Shaping a minibinder against a Micromonosporaceae histidine phosphatase

This site posed two chemical problems at once. One part offered arginine, histidine and asparagine, polar groups that need partners when they lose their water. Beside it lay tryptophan, phenylalanine and methionine, an oily surface whose shape a binder had to follow.

The target was a histidine phosphatase family protein from Micromonosporaceae: MARTLLYLVRHGEQDPALGHSTDGGLSERGRRQADRLGRRLADDVLDHAPQPDEDAVGLRAAVDHFGADSAEDRYELVVTHNFVIGWFVRHVLDAPTWRWMSLNQENCGLTIVRWDTNRPPALVCFNDIGHL

The starting design was a 94-residue minibinder: MSELEFDFDDFDEDDLDAIDEALDEAGVSELSSLTFRLKNSVVTVEPERDDDNSTLTGFDKDGNILFEQDADVIDRGFLKLIIRDVKEYIEEQQ

Predicted structure:
Amino acid sequence: MARTLLYLVRHGEQDPALGHSTDGGLSERGRRQADRLGRRLADDVLDHAPQPDEDAVGLRAAVDHFGADSAEDRYELVVTHNFVIGWFVRHVLDAPTWRWMSLNQENCGLTIVRWDTNRPPALVCFNDIGHL
Amino acid sequence: MSELEFDFDDFDEDDLDAIDEALDEAGVSELSSLTFRLKNSVVTVEPERDDDNSTLTGFDKDGNILFEQDADVIDRGFLKLIIRDVKEYIEEQQ
Repeated sequence: MARTLLYLVRHGEQDPALGHSTDGGLSERGRRQADRLGRRLADDVLDHAPQPDEDAVGLRAAVDHFGADSAEDRYELVVTHNFVIGWFVRHVLDAPTWRWMSLNQENCGLTIVRWDTNRPPALVCFNDIGHL
Repeated sequence: MSELEFDFDDFDEDDLDAIDEALDEAGVSELSSLTFRLKNSVVTVEPERDDDNSTLTGFDKDGNILFEQDADVIDRGFLKLIIRDVKEYIEEQQ
């Protein structure tokens, strides 16, 4: 049974003076958060994927991409925004669409979603901050 | 600062051109509130852009908080997602 593990990470804390972009300059605390996350993930072989487009079409396309059946195990890492991760979690749980608005996680918190061939998706963990 | 209002009895949330025109006129970075109506239900969404953080908060007609989002970005795509999904919330309350 092949499986896909999608690691969803909210980017580290940003410095407001440097802007609020996905490229954005991390605060000093944000850099420490990212370093600690990196150490936690050091033993995993993860393929970095680009952040999904931030509209309903882009988010649905990303879910279809990561949830597609695969002949081999896949391990993907996406670094993205709080609301994108909430939208994915809402989708995995099949909650009413607007519920993503109530889901929040910490900077560099770790969320993992799993797809197994012929099984519904599973939320493995949400906002795991054990490494911080 | 600008404010937008959408009455879903009179506004088609699938009219992407109309949404884009409203956001263009108000200015995405200048928005202070979006108010949504359907029949007797009202939801107000308030983006706040401070030097330290950005937050998006939704309120019901009585001022009770419905949701709070710690916002990494408040851009056009995010706001369009809000507009669409707030309608779904209001419809569920009918």

All structures and binding outcomes described here were computed by a predictive model, and none was measured. The binder met the target through its fifth strand, its second helix and the loop between them. Each variant was built on and compared with the best design so far, called the reference.

1. Asp70Asn neutralized a strand residue that formed a salt bridge with target Arg10 and backbone hydrogen bonds to target Asn82 and Asn104. Per the model, binding moved sharply downward. The binder could no longer be placed reliably, perhaps because asparagine gave up the charge pairing and offered nothing in exchange.

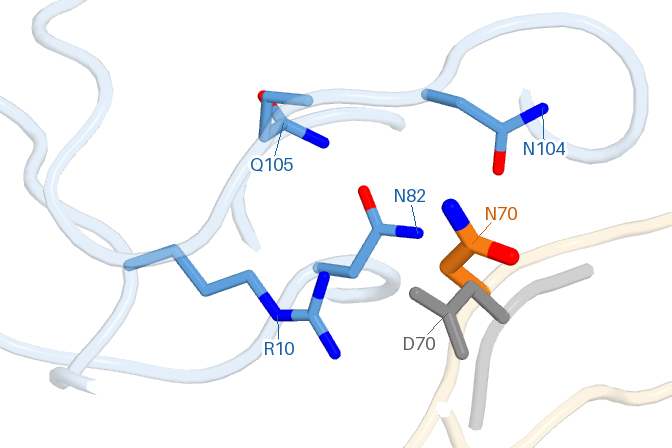
Asp70Asn near target Arg10, Asn82 and Asn104, with the old side chain gray, the new one orange and target residues blue. These views use one predicted model apiece and draw its polar contacts as dashes; some don't hold up in repeat predictions, and the text doesn't count them.

2. Gly77Asn added a side chain at a helix position that only grazed target Glu54. The variant's predicted binding outperformed the starting design, and it became the reference. Asn77 made equally faint contact, so the interface did not explain the gain; replacing a flexible glycine may have steadied the helix.

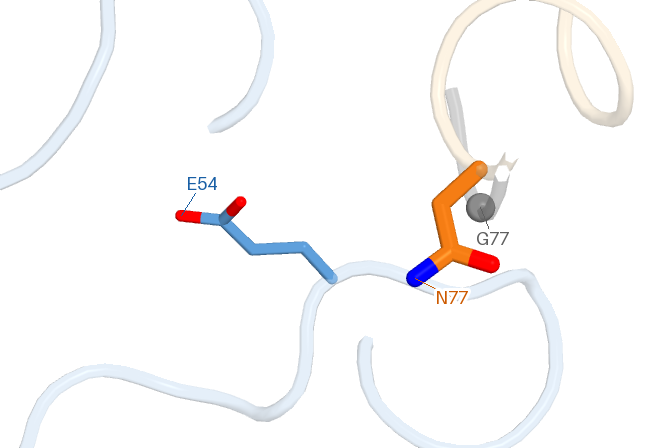
Gly77Asn beside target Glu54.

3. Phe67Ser removed a ring on the strand that rested against target Met101 and Ser102. Placed in the reference, it shifted predicted binding very unfavorably. No dependable binding geometry emerged, suggesting that a small polar serine could not replace the ring's hydrophobic cover.

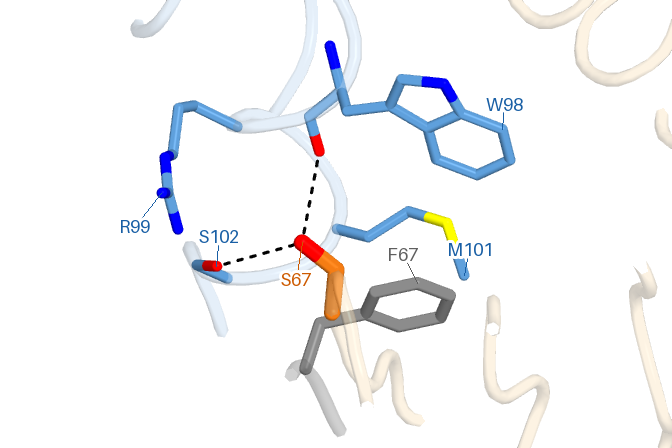
Phe67Ser with target Trp98, Met101 and Ser102.

4. Phe78Tyr added a hydroxyl to a helix residue lying against target Phe83 and Trp100. It was expected to leave the binder holding far less tightly. Tyrosine kept target Phe83 but exchanged Trp100 for Glu54, and binder Gln69, Leu81 and Glu88 also lost contacts. The hydroxyl probably suited this nonpolar spot poorly and displaced the ring.

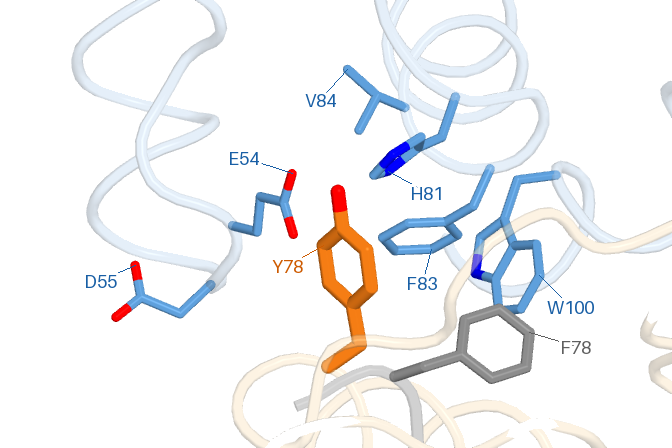
Phe78Tyr with target Glu54, Phe83 and Trp100.

5. Gln69Ile + Asp85Gly changed both strand and helix. Gln69 had hydrogen-bonded to target Asn82 and the backbone of Trp100, Met101 and Leu103; Asp85 had touched target Thr97 and Trp98 and hydrogen-bonded to Trp100. The computed outcome was an improvement, and both mutations joined the reference. Ile69 nestled against target Phe83, Trp100 and Met101, Gly85 made little contact, and binder Leu81 reached target Trp87. Hydrophobic burial may have outweighed the lost hydrogen bonds, though neither mutation could be credited alone.

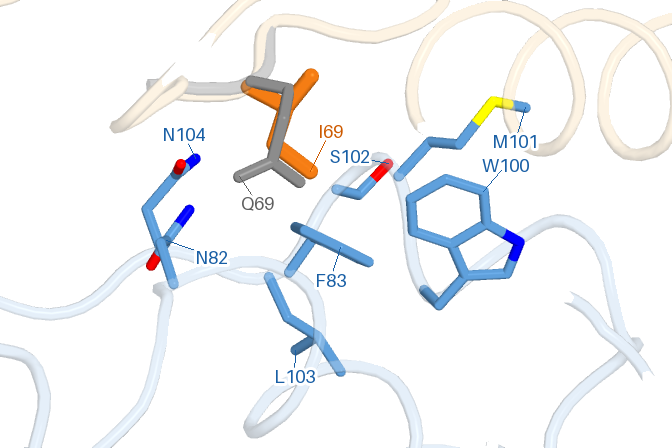
Gln69Ile among target Asn82, Phe83, Trp100 and Met101.

6. Asp72Gln + Gly85Ile altered the loop and helix. Asp72 had formed a salt bridge with target Arg10, touched His81 and hydrogen-bonded to the Asn82 backbone, while Gly85 skimmed target Trp98 and Met101. This binder was predicted to underperform the reference badly. Its placement became uncertain, and lost charge, added bulk or both could have been responsible.

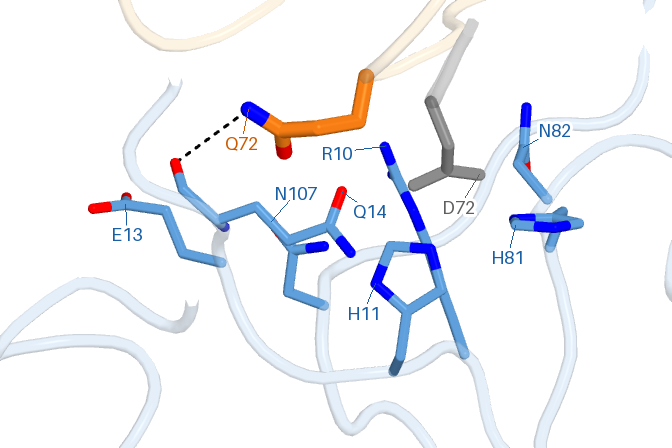
Asp72Gln near target Arg10, His81 and Asn82.

7. Glu88Ser shortened a helix side chain that leaned on target Thr97. Modelled binding moved downward. Serine retained that contact, touched target Trp98 and hydrogen-bonded to its backbone, but binder Ile69 lost target Phe83. The local gain may have come at the expense of packing elsewhere.

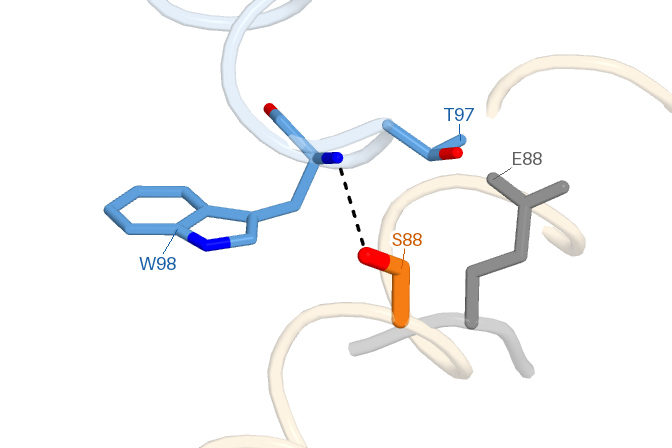
Glu88Ser beside target Thr97 and Trp98.

8. Asp70Tyr + Ile82Tyr replaced the strand acid paired with target Arg10 and a helix residue touching target Trp100 and Met101. Predicted binding paralleled the reference, which was retained. Tyr70 kept the backbone hydrogen bonds and lay against target Arg10, Asn82 and Asn104, while Tyr82 kept isoleucine's partners. Ring packing may have compensated for the salt bridge as asparagine could not, although the paired mutation obscured this.

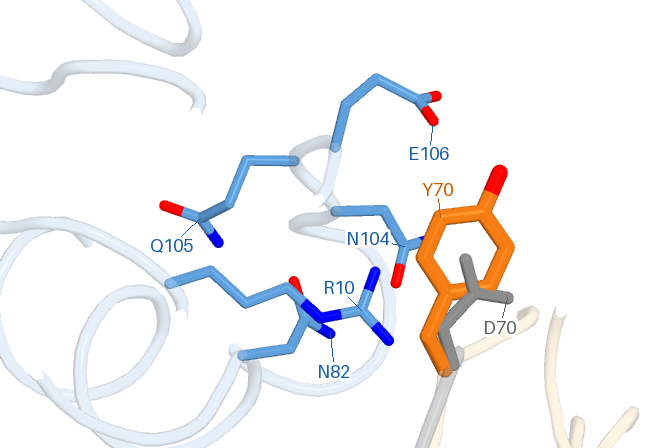
Asp70Tyr with target Arg10, Asn82 and Asn104.

9. Gly85Glu put a long acid where glycine had only brushed target Trp98 and Met101. It shifted computed binding very unfavorably. Glu85 contacted target Thr97, Trp98, Trp100 and Met101 and added hydrogen bonds, yet binder Asp70 lost its salt bridge and Asp72 lost target His81 and Asn82. Accommodating glutamate seemingly levered the binder away from the polar patch.

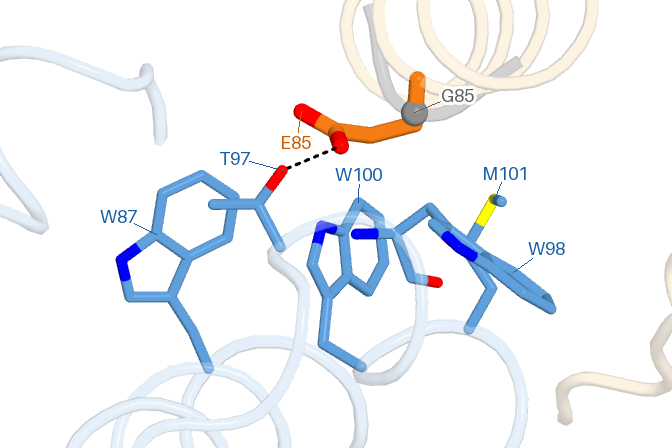
Gly85Glu among target Thr97, Trp98, Trp100 and Met101.

10. Leu66Thr changed a strand residue in marginal contact with target Trp98 and Ser102. The prediction was much weaker binding. Threonine's contacts were just as marginal, but binder Leu81 lost target Leu59 and Trp87. The effect was probably indirect, perhaps through leucine's support of the binder's own fold.

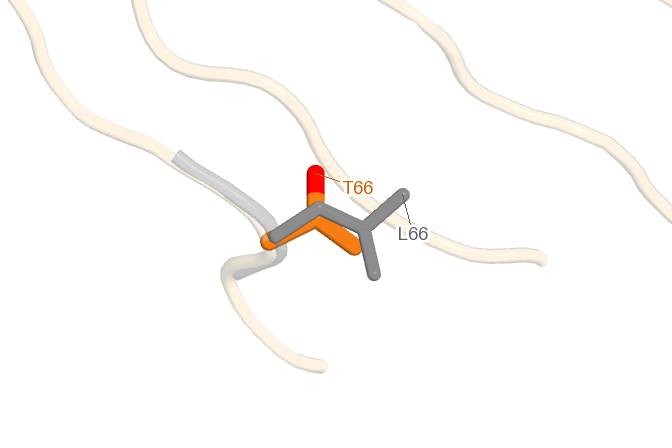
Leu66Thr, with no target residue near enough to be drawn.

11. Glu68Leu + Tyr89Asp replaced a strand residue whose backbone bonded to target Asn104 and a helix ring resting on target Trp98. The modelled outcome was a loss. Both contacts persisted, and binder Glu88 also reached Trp98, leaving the cause unclear. Aspartate may have covered tryptophan less well than tyrosine, but its effect was not isolated.

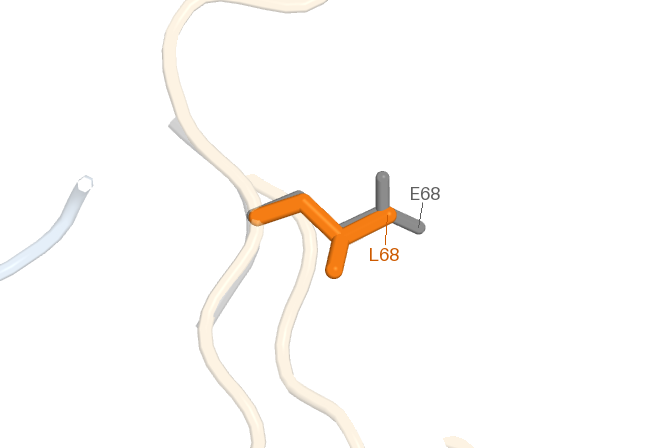
Glu68Leu, with no target residue within drawing range.

12. Ile82Val trimmed a methyl group from the helix residue against target Trp100 and Met101. The binder matched the reference in predicted binding, and the mutation was not kept. Valine reached both partners, so the extra carbon appeared dispensable.

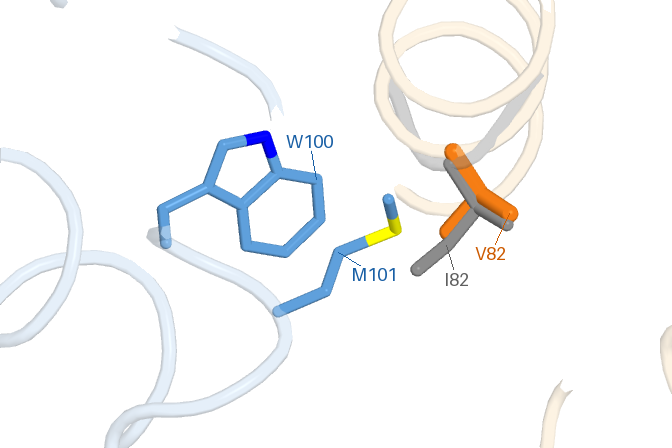
Ile82Val beside target Trp100 and Met101.

13. Leu81Lys + Glu92Lys put positive charges on the helix. Leu81 had sat among target Ala56, Leu59, Phe83, Trp87 and Trp100, and Glu92 had hydrogen-bonded to target Trp98. Per the model, binding fell steeply, and no credible arrangement of the complex remained. Burying lysine in a hydrophobic pocket was a plausible cause, though Glu92Lys may have contributed.

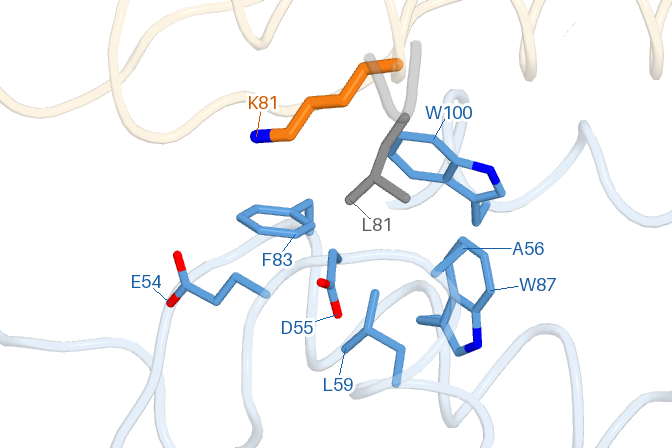
Leu81Lys, overlaid on the earlier design's pose, among target Ala56, Leu59, Phe83, Trp87 and Trp100.

14. Glu68Asp + Asp72Arg shortened the strand residue bonded to target Asn104 and reversed the loop charge facing target Arg10, His81 and Asn82. Predicted binding fell far short of the reference. Asp68 kept its backbone bond, but Arg72 turned to target Gln14, binder Asp70 lost its salt bridge, and Leu81 lost part of its pocket. Repulsion from target Arg10 was a likely, though unisolated, cause.

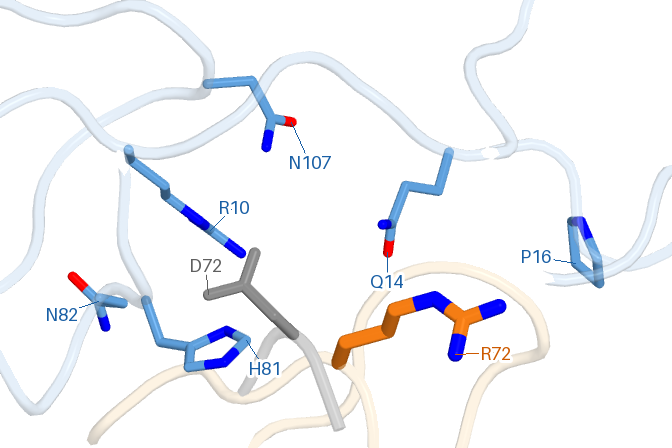
Asp72Arg with target Arg10, Gln14, His81 and Asn82.

15. Ile69Thr + Arg84Leu changed the strand residue touching target Phe83, Trp100 and Met101 and a helix residue without a steady partner. Together they left modelled binding about where it was, and neither was kept. Thr69 retained only target Met101, Leu84 grazed target Ala56, and binder Leu81 lost target Trp87. Either the lost packing was dispensable or Leu84 compensated.

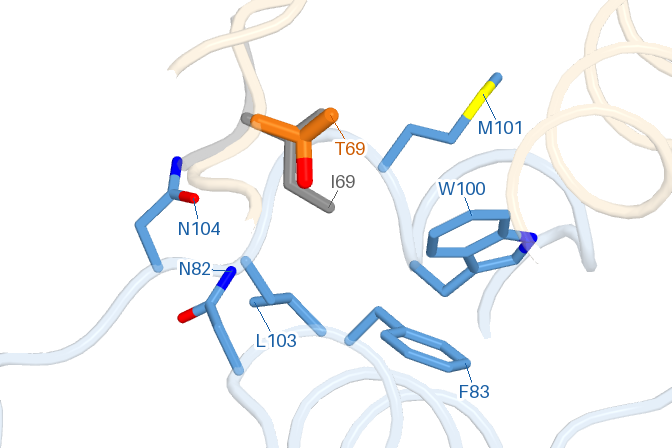
Ile69Thr among target Phe83, Trp100 and Met101.

16. Glu88Val made the helix residue beside target Thr97 short and nonpolar. It was expected to leave the binder holding less tightly. Valine moved to target Trp98, while binder Asp70 lost its salt bridge and Asp72 lost target His81 and Asn82. As with serine, a shorter residue here seemed to disturb distant contacts.

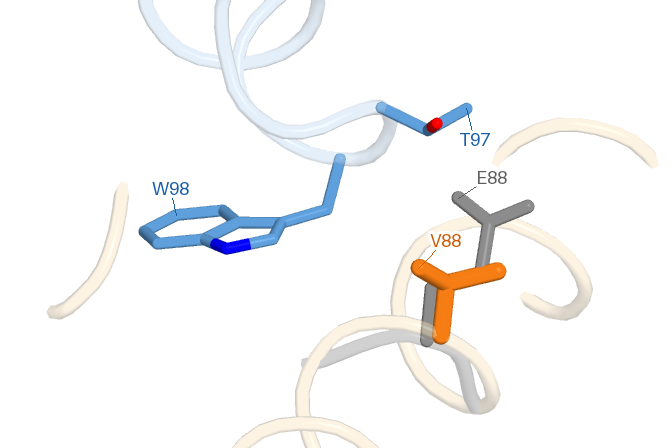
Glu88Val beside target Thr97 and Trp98.

17. Val73Ile enlarged a loop residue that lightly touched target His81. The computed outcome was essentially no change, and the reference stood. Isoleucine met target His20 and Ser21, and binder Asp50 gained a backbone hydrogen bond to His20. These peripheral contacts apparently added little.

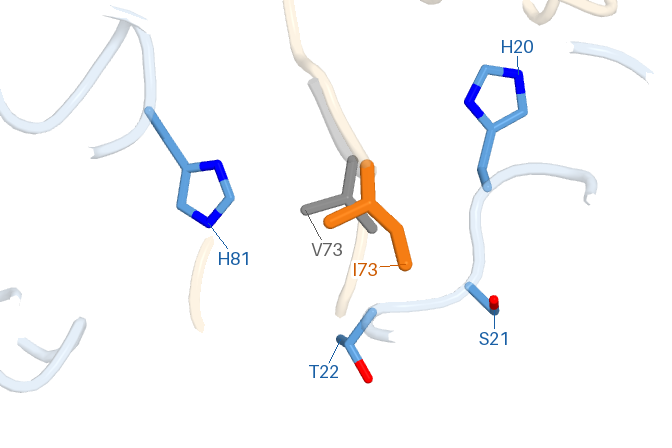
Val73Ile near target His20, Ser21 and His81.

18. Ile82Leu moved the branch point of the side chain against target Trp100 and Met101. This binder was predicted to underperform the reference. Leucine kept only Met101, and binder Ile69 and Leu81 lost hydrophobic contacts, although Asn77 gained target Glu54 and Asp55. Isoleucine, valine and tyrosine had all reached target Trp100, suggesting that this contact mattered more than size.

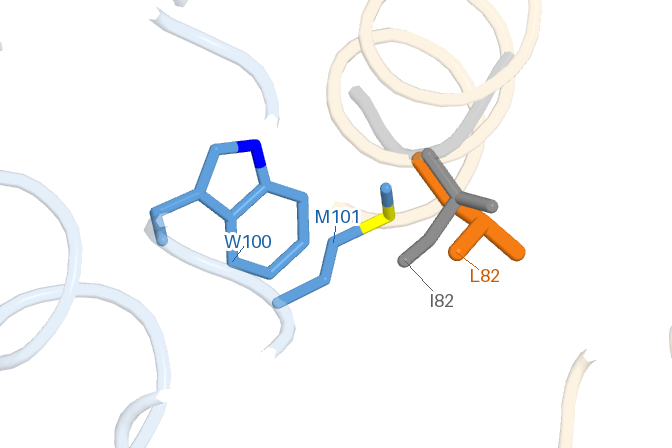
Ile82Leu beside target Trp100 and Met101.

The best design overall carried Gln69Ile + Gly77Asn + Asp85Gly and was predicted to bind far better than the start: MSELEFDFDDFDEDDLDAIDEALDEAGVSELSSLTFRLKNSVVTVEPERDDDNSTLTGFDKDGNILFEIDADVIDRNFLKLIIRGVKEYIEEQQ

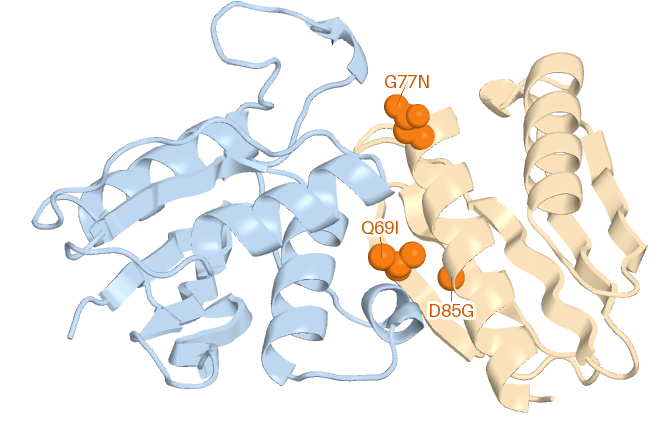
The final complex, with the target pale blue, the binder pale orange and side chains that differ from the start as orange spheres.

The predictions favored a hydrophobic center built from binder Phe67, Ile69, Phe78, Leu81 and Ile82, covering target Phe83, Trp100, Met101 and their neighbors. Phenylalanine was preferred at 67 and 78, and leucine at 81. Position 82 accepted side chains that kept contact with target Trp100, while 69 tolerated threonine alongside another mutation.

At the polar patch, they favored binder Asp70 and Asp72 facing target Arg10, with backbone hydrogen bonds from the strand to target Asn82 and Asn104; tyrosine at 70 was tolerated in a paired variant. Elsewhere on the binder they favored Leu66, Asn77, Gly85 and Glu88, with Tyr89 and Glu92 retained against target Trp98. They disfavored polar replacements at 66, 67 and 78, and variants carrying positive charge at 72 or 81 or bulk at 85. New local contacts did not improve predicted binding when they cost the binder its hold on the polar patch.